Side-chain replacements in a nanobody against a bacterial nucleotidyl transferase domain protein

The starting design was a nanobody (VHH) that sat on its target, a bacterial polymerase nucleotidyl transferase domain-containing protein, mainly through its CDR3 loop. All structures and effects on binding were computed, and none was measured.

Target sequence: MIGKRRTSSKAPVARWYRGADIPMRLIRRFARQVAERFHPDKIVLFGSYAYGTPHADSDVDILVIMPARNQLDQAVKIELACDPPFPLDIIVRTPHNMEWQLAEGASFLTEIMTKAKVLYEKKHSGVGTQSRKRLPARRRHRPEKRTIS

Starting nanobody: QVQLVESGGGSVQAGGSLRLSCVASGDTSSLRNLGWFRQAPGKEREGVAALRRSDGSTYYADSVKGRFTVSLDNAKNTVYLQMNSLKPEDTALYYCAASLLRNGKMLSSDRYHYWGQGTQVTVSA

A model of the two together, with the target as the first chain:
Amino acid sequence: MIGKRRTSSKAPVARWYRGADIPMRLIRRFARQVAERFHPDKIVLFGSYAYGTPHADSDVDILVIMPARNQLDQAVKIELACDPPFPLDIIVRTPHNMEWQLAEGASFLTEIMTKAKVLYEKKHSGVGTQSRKRLPARRRHRPEKRTIS
Amino acid sequence: QVQLVESGGGSVQAGGSLRLSCVASGDTSSLRNLGWFRQAPGKEREGVAALRRSDGSTYYADSVKGRFTVSLDNAKNTVYLQMNSLKPEDTALYYCAASLLRNGKMLSSDRYHYWGQGTQVTVSA
């Protein structure tokens, strides 16, 4: 049967897909793996793969909404566990942080929640599926720590 | 546990050059991306240049393309920022940063786990 040639090329070293042609099936497979292992509230695809035209340098942009003690550390756990074969920009936000930033008018997150393609959503439908519309405010970002524990 | 220590900052006239160094120590094998960020007084911290360790790819802010070059010496665990054709607008505190994420937006500060204390660069008109 044809189509099996790729099995031996699943090397232990991750391969990077680059460019405009990352198949949606790989993106959905990644979302399924995240859902199965981490049980998030919601996974959305944003950026050029969701509502633009991907180009040679495009990332696959993913927002994962889930509980976490540290959003940046949780993103690392997901990336290591699921190891996608394409350039990934992953953001983790807790439901509380999403609500807070949207209430402060974060334009980036508002655009995502307005335009994004939902890849996974937990069965509870009243939380996180729709952010409240609020007036925009300055978006804020800070590095975590410059040193470790 | 990772520490990052920057050096090489200083004062220079417009048109001049500086080379920043950042030495990483501790558990450096876990680091995936290395970057330089800067913050001018009254401004938000912004990404300047970054390097992905796995394939050596480099990324630059539009404001520094063609003038700045990021590079890595793996044997010395040292990342460099060569800054040429410096402008007064480049005046800022420059930070070295490192990320545990293999992928991501290379110039976004919220993807970086470890940060140095910064080294001042001042460019006189």
């Amino acid at each position: 049967m044809i189509g099996k040639r790729r099995t031996s090329s699943k090397a232990p070293v991750a391969r990077w897909y680059r460019g405009a042609d990352i198949p949606m099936r790989l993106i959905r497979r990644f979302a399924r793996q995240v859902a199965e292992r981490f049980h998030p509230d919601k996974i959305v695809l944003f950026g050029s793969y969701a509502y633009g035209t991907p180009h040679a340098d495009s990332d696959v942009d993913i927002l994962v909404i889930m509980p976490a003690r540290n959003q940046l550390d949780q993103a690392v756990k997901i990336e290591l566990a699921c190891d996608p074969p394409f350039p990934l920009d992953i953001i983790v936000r807790t439901p509380h942080n999403m609500e807070w930033q949207l209430a402060e008018g974060a334009s980036f997150l508002t655009e995502i929640m307005t335009k994004a393609k939902v890849l996974y959503e937990k069965k509870h439908s009243g939380v996180g599926t729709q952010s409240r519309k609020r007036l925009p405010a300055r978006r804020r970002h800070r590095p975590e720590k410059r040193t470790i524990s | 546990q990772v520490q990052l220590v920057e050096s090489g900052g200083g004062s220079v006239q417009a048109g001049g050059s500086l080379r920043l160094s950042c030495v990483a120590s501790g558990d450096t094998s876990s680091l995936r991306n290395l970057g330089w960020f800067r913050q001018a007084p009254g401004k938000e911290r912004e990404g300047v240049a970054a390097l992905r360790r796995s394939d050596g790819s480099t990324y630059y802010a539009d404001s520094v393309k063609g003038r700045f070059t990021v590079s890595l010496d793996n044997a010395k665990n040292t990342v460099y920022l060569q800054m040429n054709s410096l402008k007064p607008e480049d005046t800022a505190l420059y930070y070295c940063a490192a990320s545990l994420l293999r992928n991501g937006k290379m110039l976004s500060s919220d993807r970086y786990h470890y940060w140095g204390q910064g080294t001042q660069v001042t460019v006189s008109a």

Numbering is sequential along each chain and follows no antibody scheme. Binder L100, L101 and H113 rested on the target helix carrying L72, A75, V76 and E79. Binder G104 hydrogen-bonded to the backbone of a target strand at L88, while R102, K105 and R111 formed salt bridges with target aspartates. Each mutant was made from, and compared with, the current lead, initially this design.

The first mutant combined R53→K in CDR2 with N103→W in CDR3. R53 had no steady target contact, whereas N103 hydrogen-bonded to target E79 and packed against E79 and L88. For this variant, the predicted affinity improved, and it became the current lead. W103 kept the backbone hydrogen bond to E79 and packed on target W16 and L88, although the side-chain bond to E79 and binder L101's packing on it were lost. Because K53 also made no steady contact, the indole's larger nonpolar surface was the likelier cause, but neither replacement was tested alone.

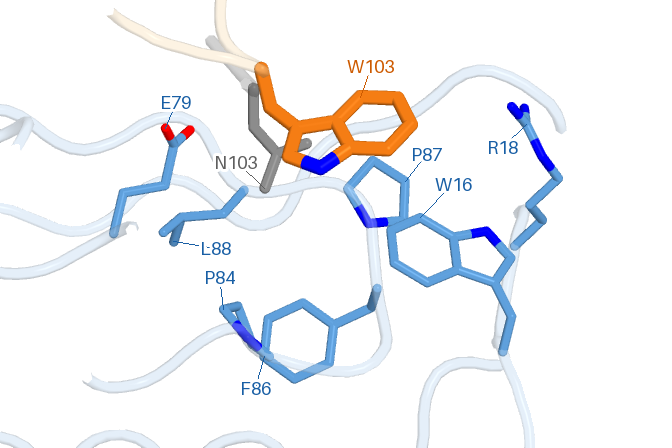
N103→W near target W16, E79 and L88, with the old side chain gray, the new one orange and target residues blue. The close-ups each come from a single predicted structure, whose polar contacts are dashed; the text counts only contacts that most of the models share.

G104→R replaced the glycine whose backbone bonded to that of target L88. With arginine present, the modelled hold on the target loosened sharply, and the mutant was dropped. No reliable binding arrangement emerged. Glycine probably allowed a close approach to the strand, or a loop conformation, that a long side chain could not.

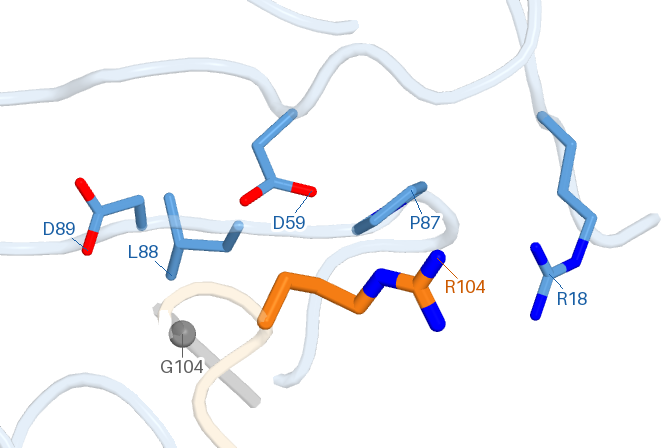
G104→R laid onto the earlier design's pose, near target P87, L88 and D89.

L34→I in CDR1 was paired with S108→I in CDR3, both at positions without steady target contact. There was reason to expect stronger binding from this pair, and both replacements were carried forward. Neither isoleucine contacted the target steadily, so the contacts did not explain the gain. An effect on the nanobody's own packing was possible.

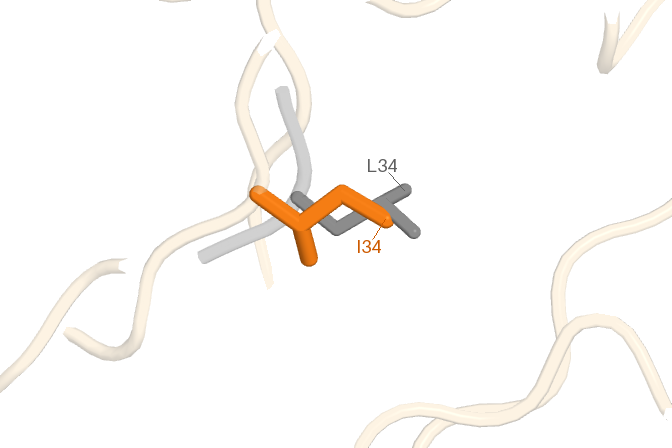
L34→I, with no target residue close enough to be drawn.

W103→F was combined with R111→I. In the current lead, W103 packed on target W16, P87 and L88, and R111 formed a salt bridge with D89 and packed on I91. Relative to that lead, the mutant was predicted to be a far poorer binder and was discarded. Its position on the target was uncertain. The smaller ring may have covered less of the nonpolar patch, and isoleucine could not pair with an aspartate, but the two effects were not separable.

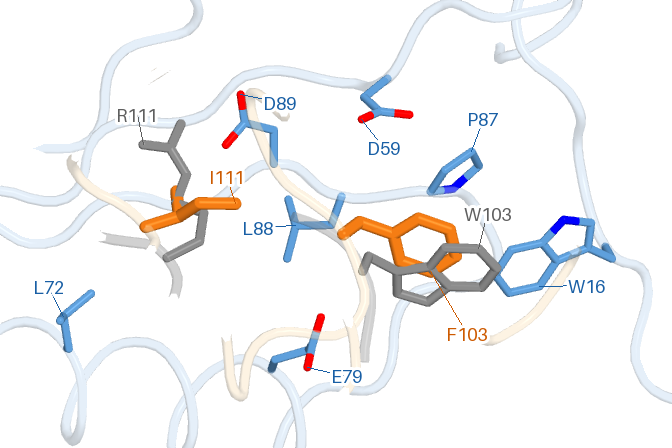
W103→F and R111→I near target W16, P87, L88 and D89.

L101→P altered a leucine lying against target A75 and V76. With proline included, the binder was expected to underperform the current lead by a wide margin, so leucine stayed. The mutant could not be placed dependably. Proline has a shorter reach and restricts the backbone, and either property could have disturbed the fit against the helix.

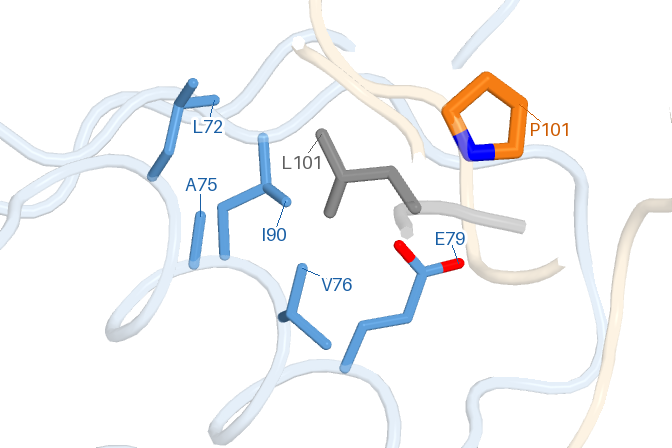
L101→P near target A75, V76 and E79.

W103→F was next paired with R111→K, again changing the residues on the target's W16 patch and at D89. The computed affinity of this variant declined steeply, and it was set aside. No trustworthy complex was obtained. Keeping a positive charge at 111 was thus insufficient alongside F103. The shared phenylalanine may have caused both losses, or arginine's broad guanidinium group may have been needed.

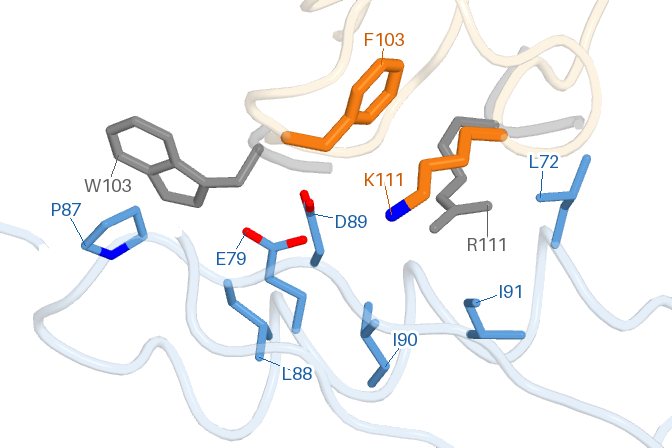
W103→F and R111→K near target P87, L88, D89 and I91.

R102→H was introduced with H113→N. R102 made a salt bridge with target D83 and a backbone hydrogen bond to E79, and H113 packed on L72. With both replacements present, the predicted hold was much looser, and the lead was unchanged. The binding geometry was unresolved. Histidine, shorter than arginine and mostly uncharged, would probably not sustain the bridge, although this mutant alone could not apportion the loss.

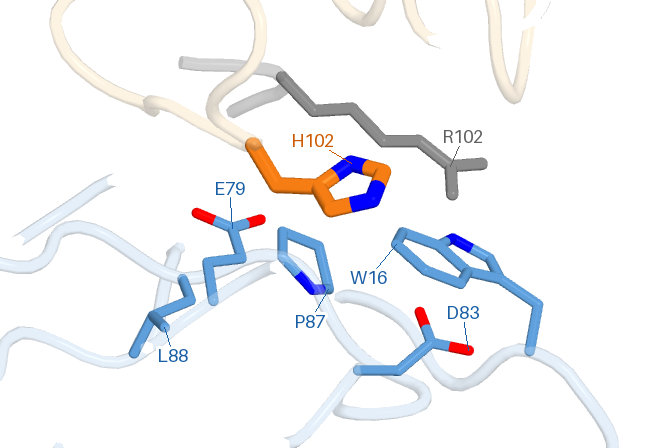
R102→H near target W16, E79 and D83.

L101→K accompanied K105→R. L101 rested on target A75 and V76, while K105 bridged to D59 and D61, packed on D59 and D89, and bonded to D89 through the backbone. Much weaker binding was to be expected from this mutant, which was not kept. It had no well-defined placement. Lysine may have put a charge against nonpolar helix residues, and the bulkier arginine may have fitted poorly among the aspartates.

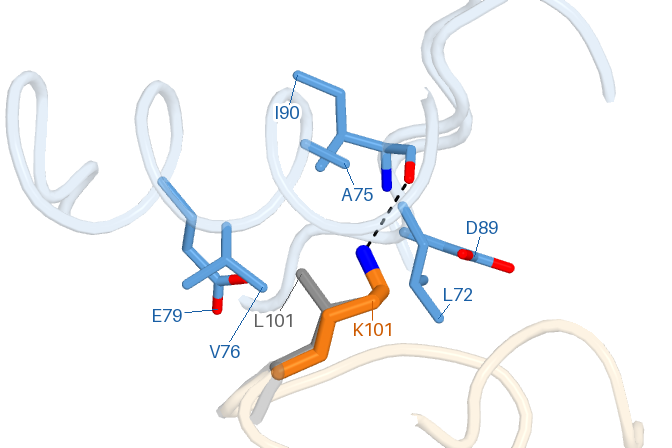
L101→K near target A75, V76 and E79.

R102→Y and K105→F exchanged the partners of target D83 and of D59 and D61 for aromatic residues. Compared with the current lead, this was a far poorer binder in the prediction and was abandoned. No convincing pose was found. Neither ring carries a positive charge, so the loss plausibly reflected aspartates left unpaired on both sides of the loop tip.

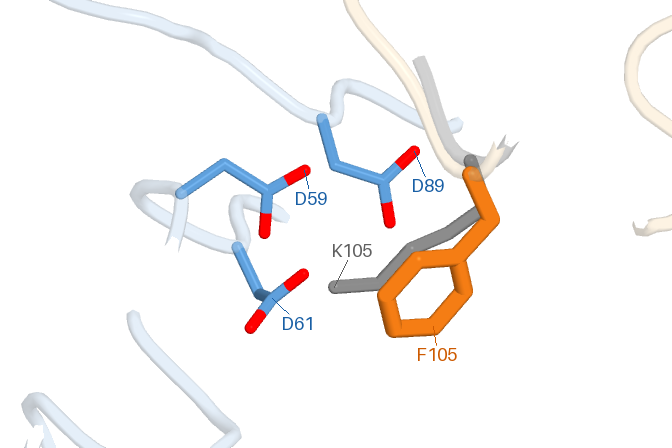
K105→F laid onto the earlier design's pose, near target D59, D61 and D89.

W103→E changed only the tryptophan lying on target W16, P87 and L88. Carrying glutamate, the binder was predicted to fall far short of the current lead, and tryptophan was retained. The modelled complex was unreliable. Since neutral asparagine had been accommodated here, polarity alone was an unlikely explanation. A negative charge near target E79 probably compounded the loss of ring packing.

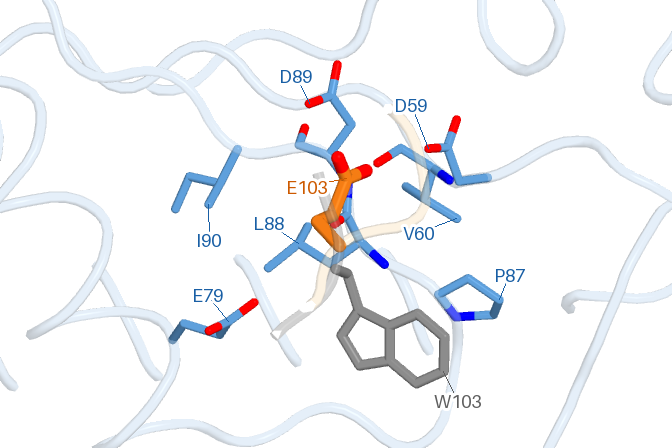
W103→E laid onto the earlier design's pose, near target E79, P87 and L88.

G104→D and K105→A altered the glycine bonded to target L88 and the lysine engaging D59 and D61. For this variant, the predicted affinity fell greatly, and it went no further. No arrangement could be assigned with confidence. As with arginine, a side chain at 104 may have obstructed the backbone pairing, and the replacements also made the loop more negative beside an acidic surface.

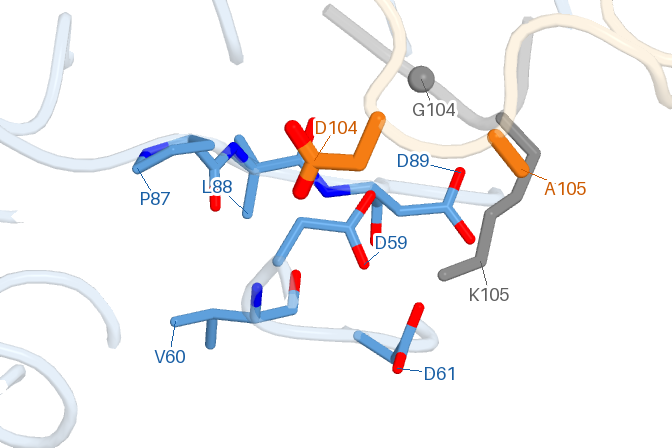
G104→D and K105→A laid onto the earlier design's pose, near target D59, D61 and L88.

D110→E was combined with H113→W. D110 formed a salt bridge with target R93, and H113 lay against L72. With these replacements in place, the computed hold slackened greatly, and neither was adopted. The mutant's placement was doubtful. Glutamate kept the charge but may have shifted it out of position, or tryptophan may have been too large beside the helix.

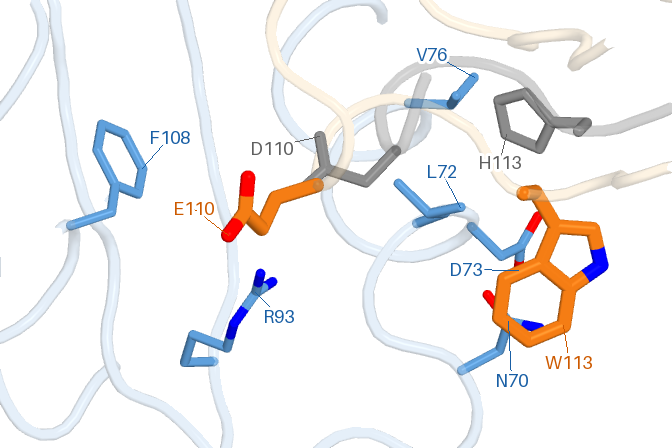
D110→E and H113→W near target L72, D73 and R93.

L100→F was paired with Y112→M. L100 packed on target V76, and Y112 only grazed L72. The prediction pointed to much weaker binding, so the current lead stood. No dependable pose resulted. Phenylalanine may have crowded V76, or the tyrosine may have supported the loop's shape, which its marginal target contact would not reveal.

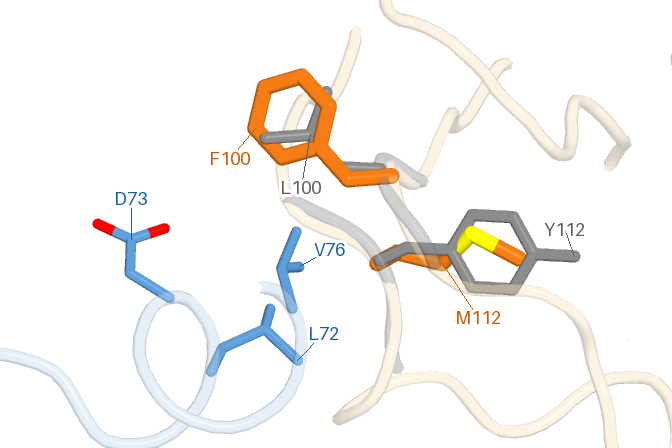
L100→F and Y112→M laid onto the earlier design's pose, near target L72, D73 and V76.

K105→T and Y112→D replaced the lysine at target D59 and D61 and the tyrosine at the edge of L72. Relative to the current lead, the mutant was modelled as a much poorer binder and was not retained. Its orientation on the target remained unsettled. Threonine could not reproduce the salt bridges, and the new aspartate added negative charge toward an already acidic site, so either could have contributed.

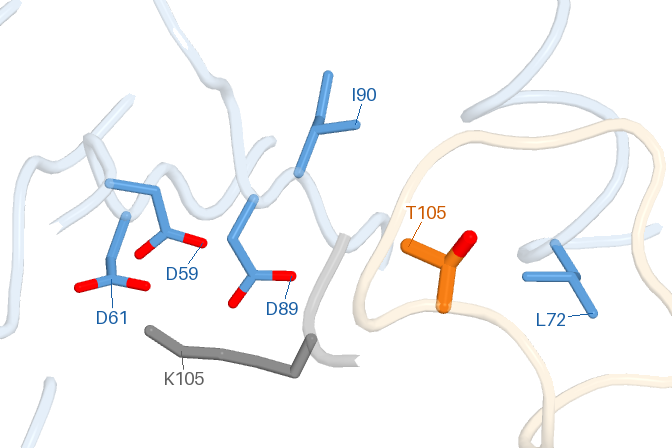
K105→T laid onto the earlier design's pose, near target D59, D61 and D89.

H113→N was then made alone, at the histidine packed on target L72. With asparagine included, the binder was expected to outbind the current lead, and it took that lead's place. N113 kept the L72 packing and added a hydrogen bond to target D73. Binder L101 gained packing on L72 and E79, while K105 lost its backbone bond to D89. The compact amide apparently suited this partly polar stretch of helix. The result also implicated R102→H in the earlier loss with that pair.

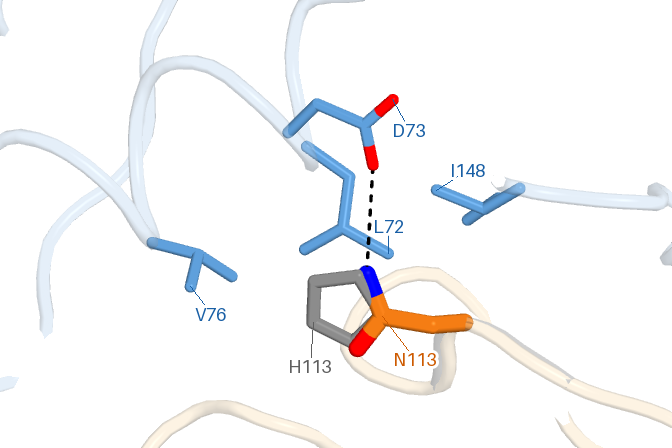
H113→N near target L72, D73 and V76, with the old binder laid onto the new pose.

This mutant was the best design overall, carrying L34→I, R53→K, N103→W, S108→I and H113→N. It had a confidently modelled interface and was predicted to bind far better than the starting design.

Final nanobody: QVQLVESGGGSVQAGGSLRLSCVASGDTSSLRNIGWFRQAPGKEREGVAALRKSDGSTYYADSVKGRFTVSLDNAKNTVYLQMNSLKPEDTALYYCAASLLRWGKMLISDRYNYWGQGTQVTVSA

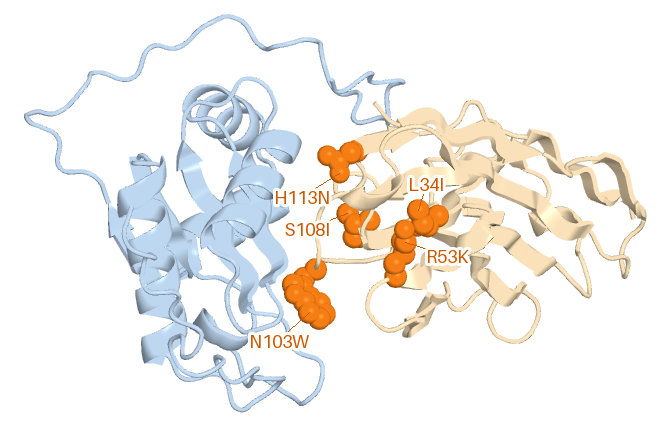
The whole final complex, with the target pale blue, the binder pale orange and side chains that differ from the start as orange spheres.

For this target, the predictions favored a CDR3 combining nonpolar packing with well-placed charges. Leucines at binder positions 100 and 101 covered the helix around target V76, with a small hydrogen-bonding residue at 113 beside L72 and D73. A large aromatic at 103 lay on target W16, P87 and L88, and glycine at 104 paired with the strand backbone. Binder R102 met target D83, K105 met D59, D61 and D89, R111 met D89, and binder D110 complemented target R93.

The clearest things to avoid, each tested singly, were proline at 101, glutamate at 103 and arginine at 104. The predictions also disfavored every mutant that altered a salt-bridging residue, even conservatively, or that changed L100 or Y112, although those replacements always came in pairs and their individual costs remained uncertain.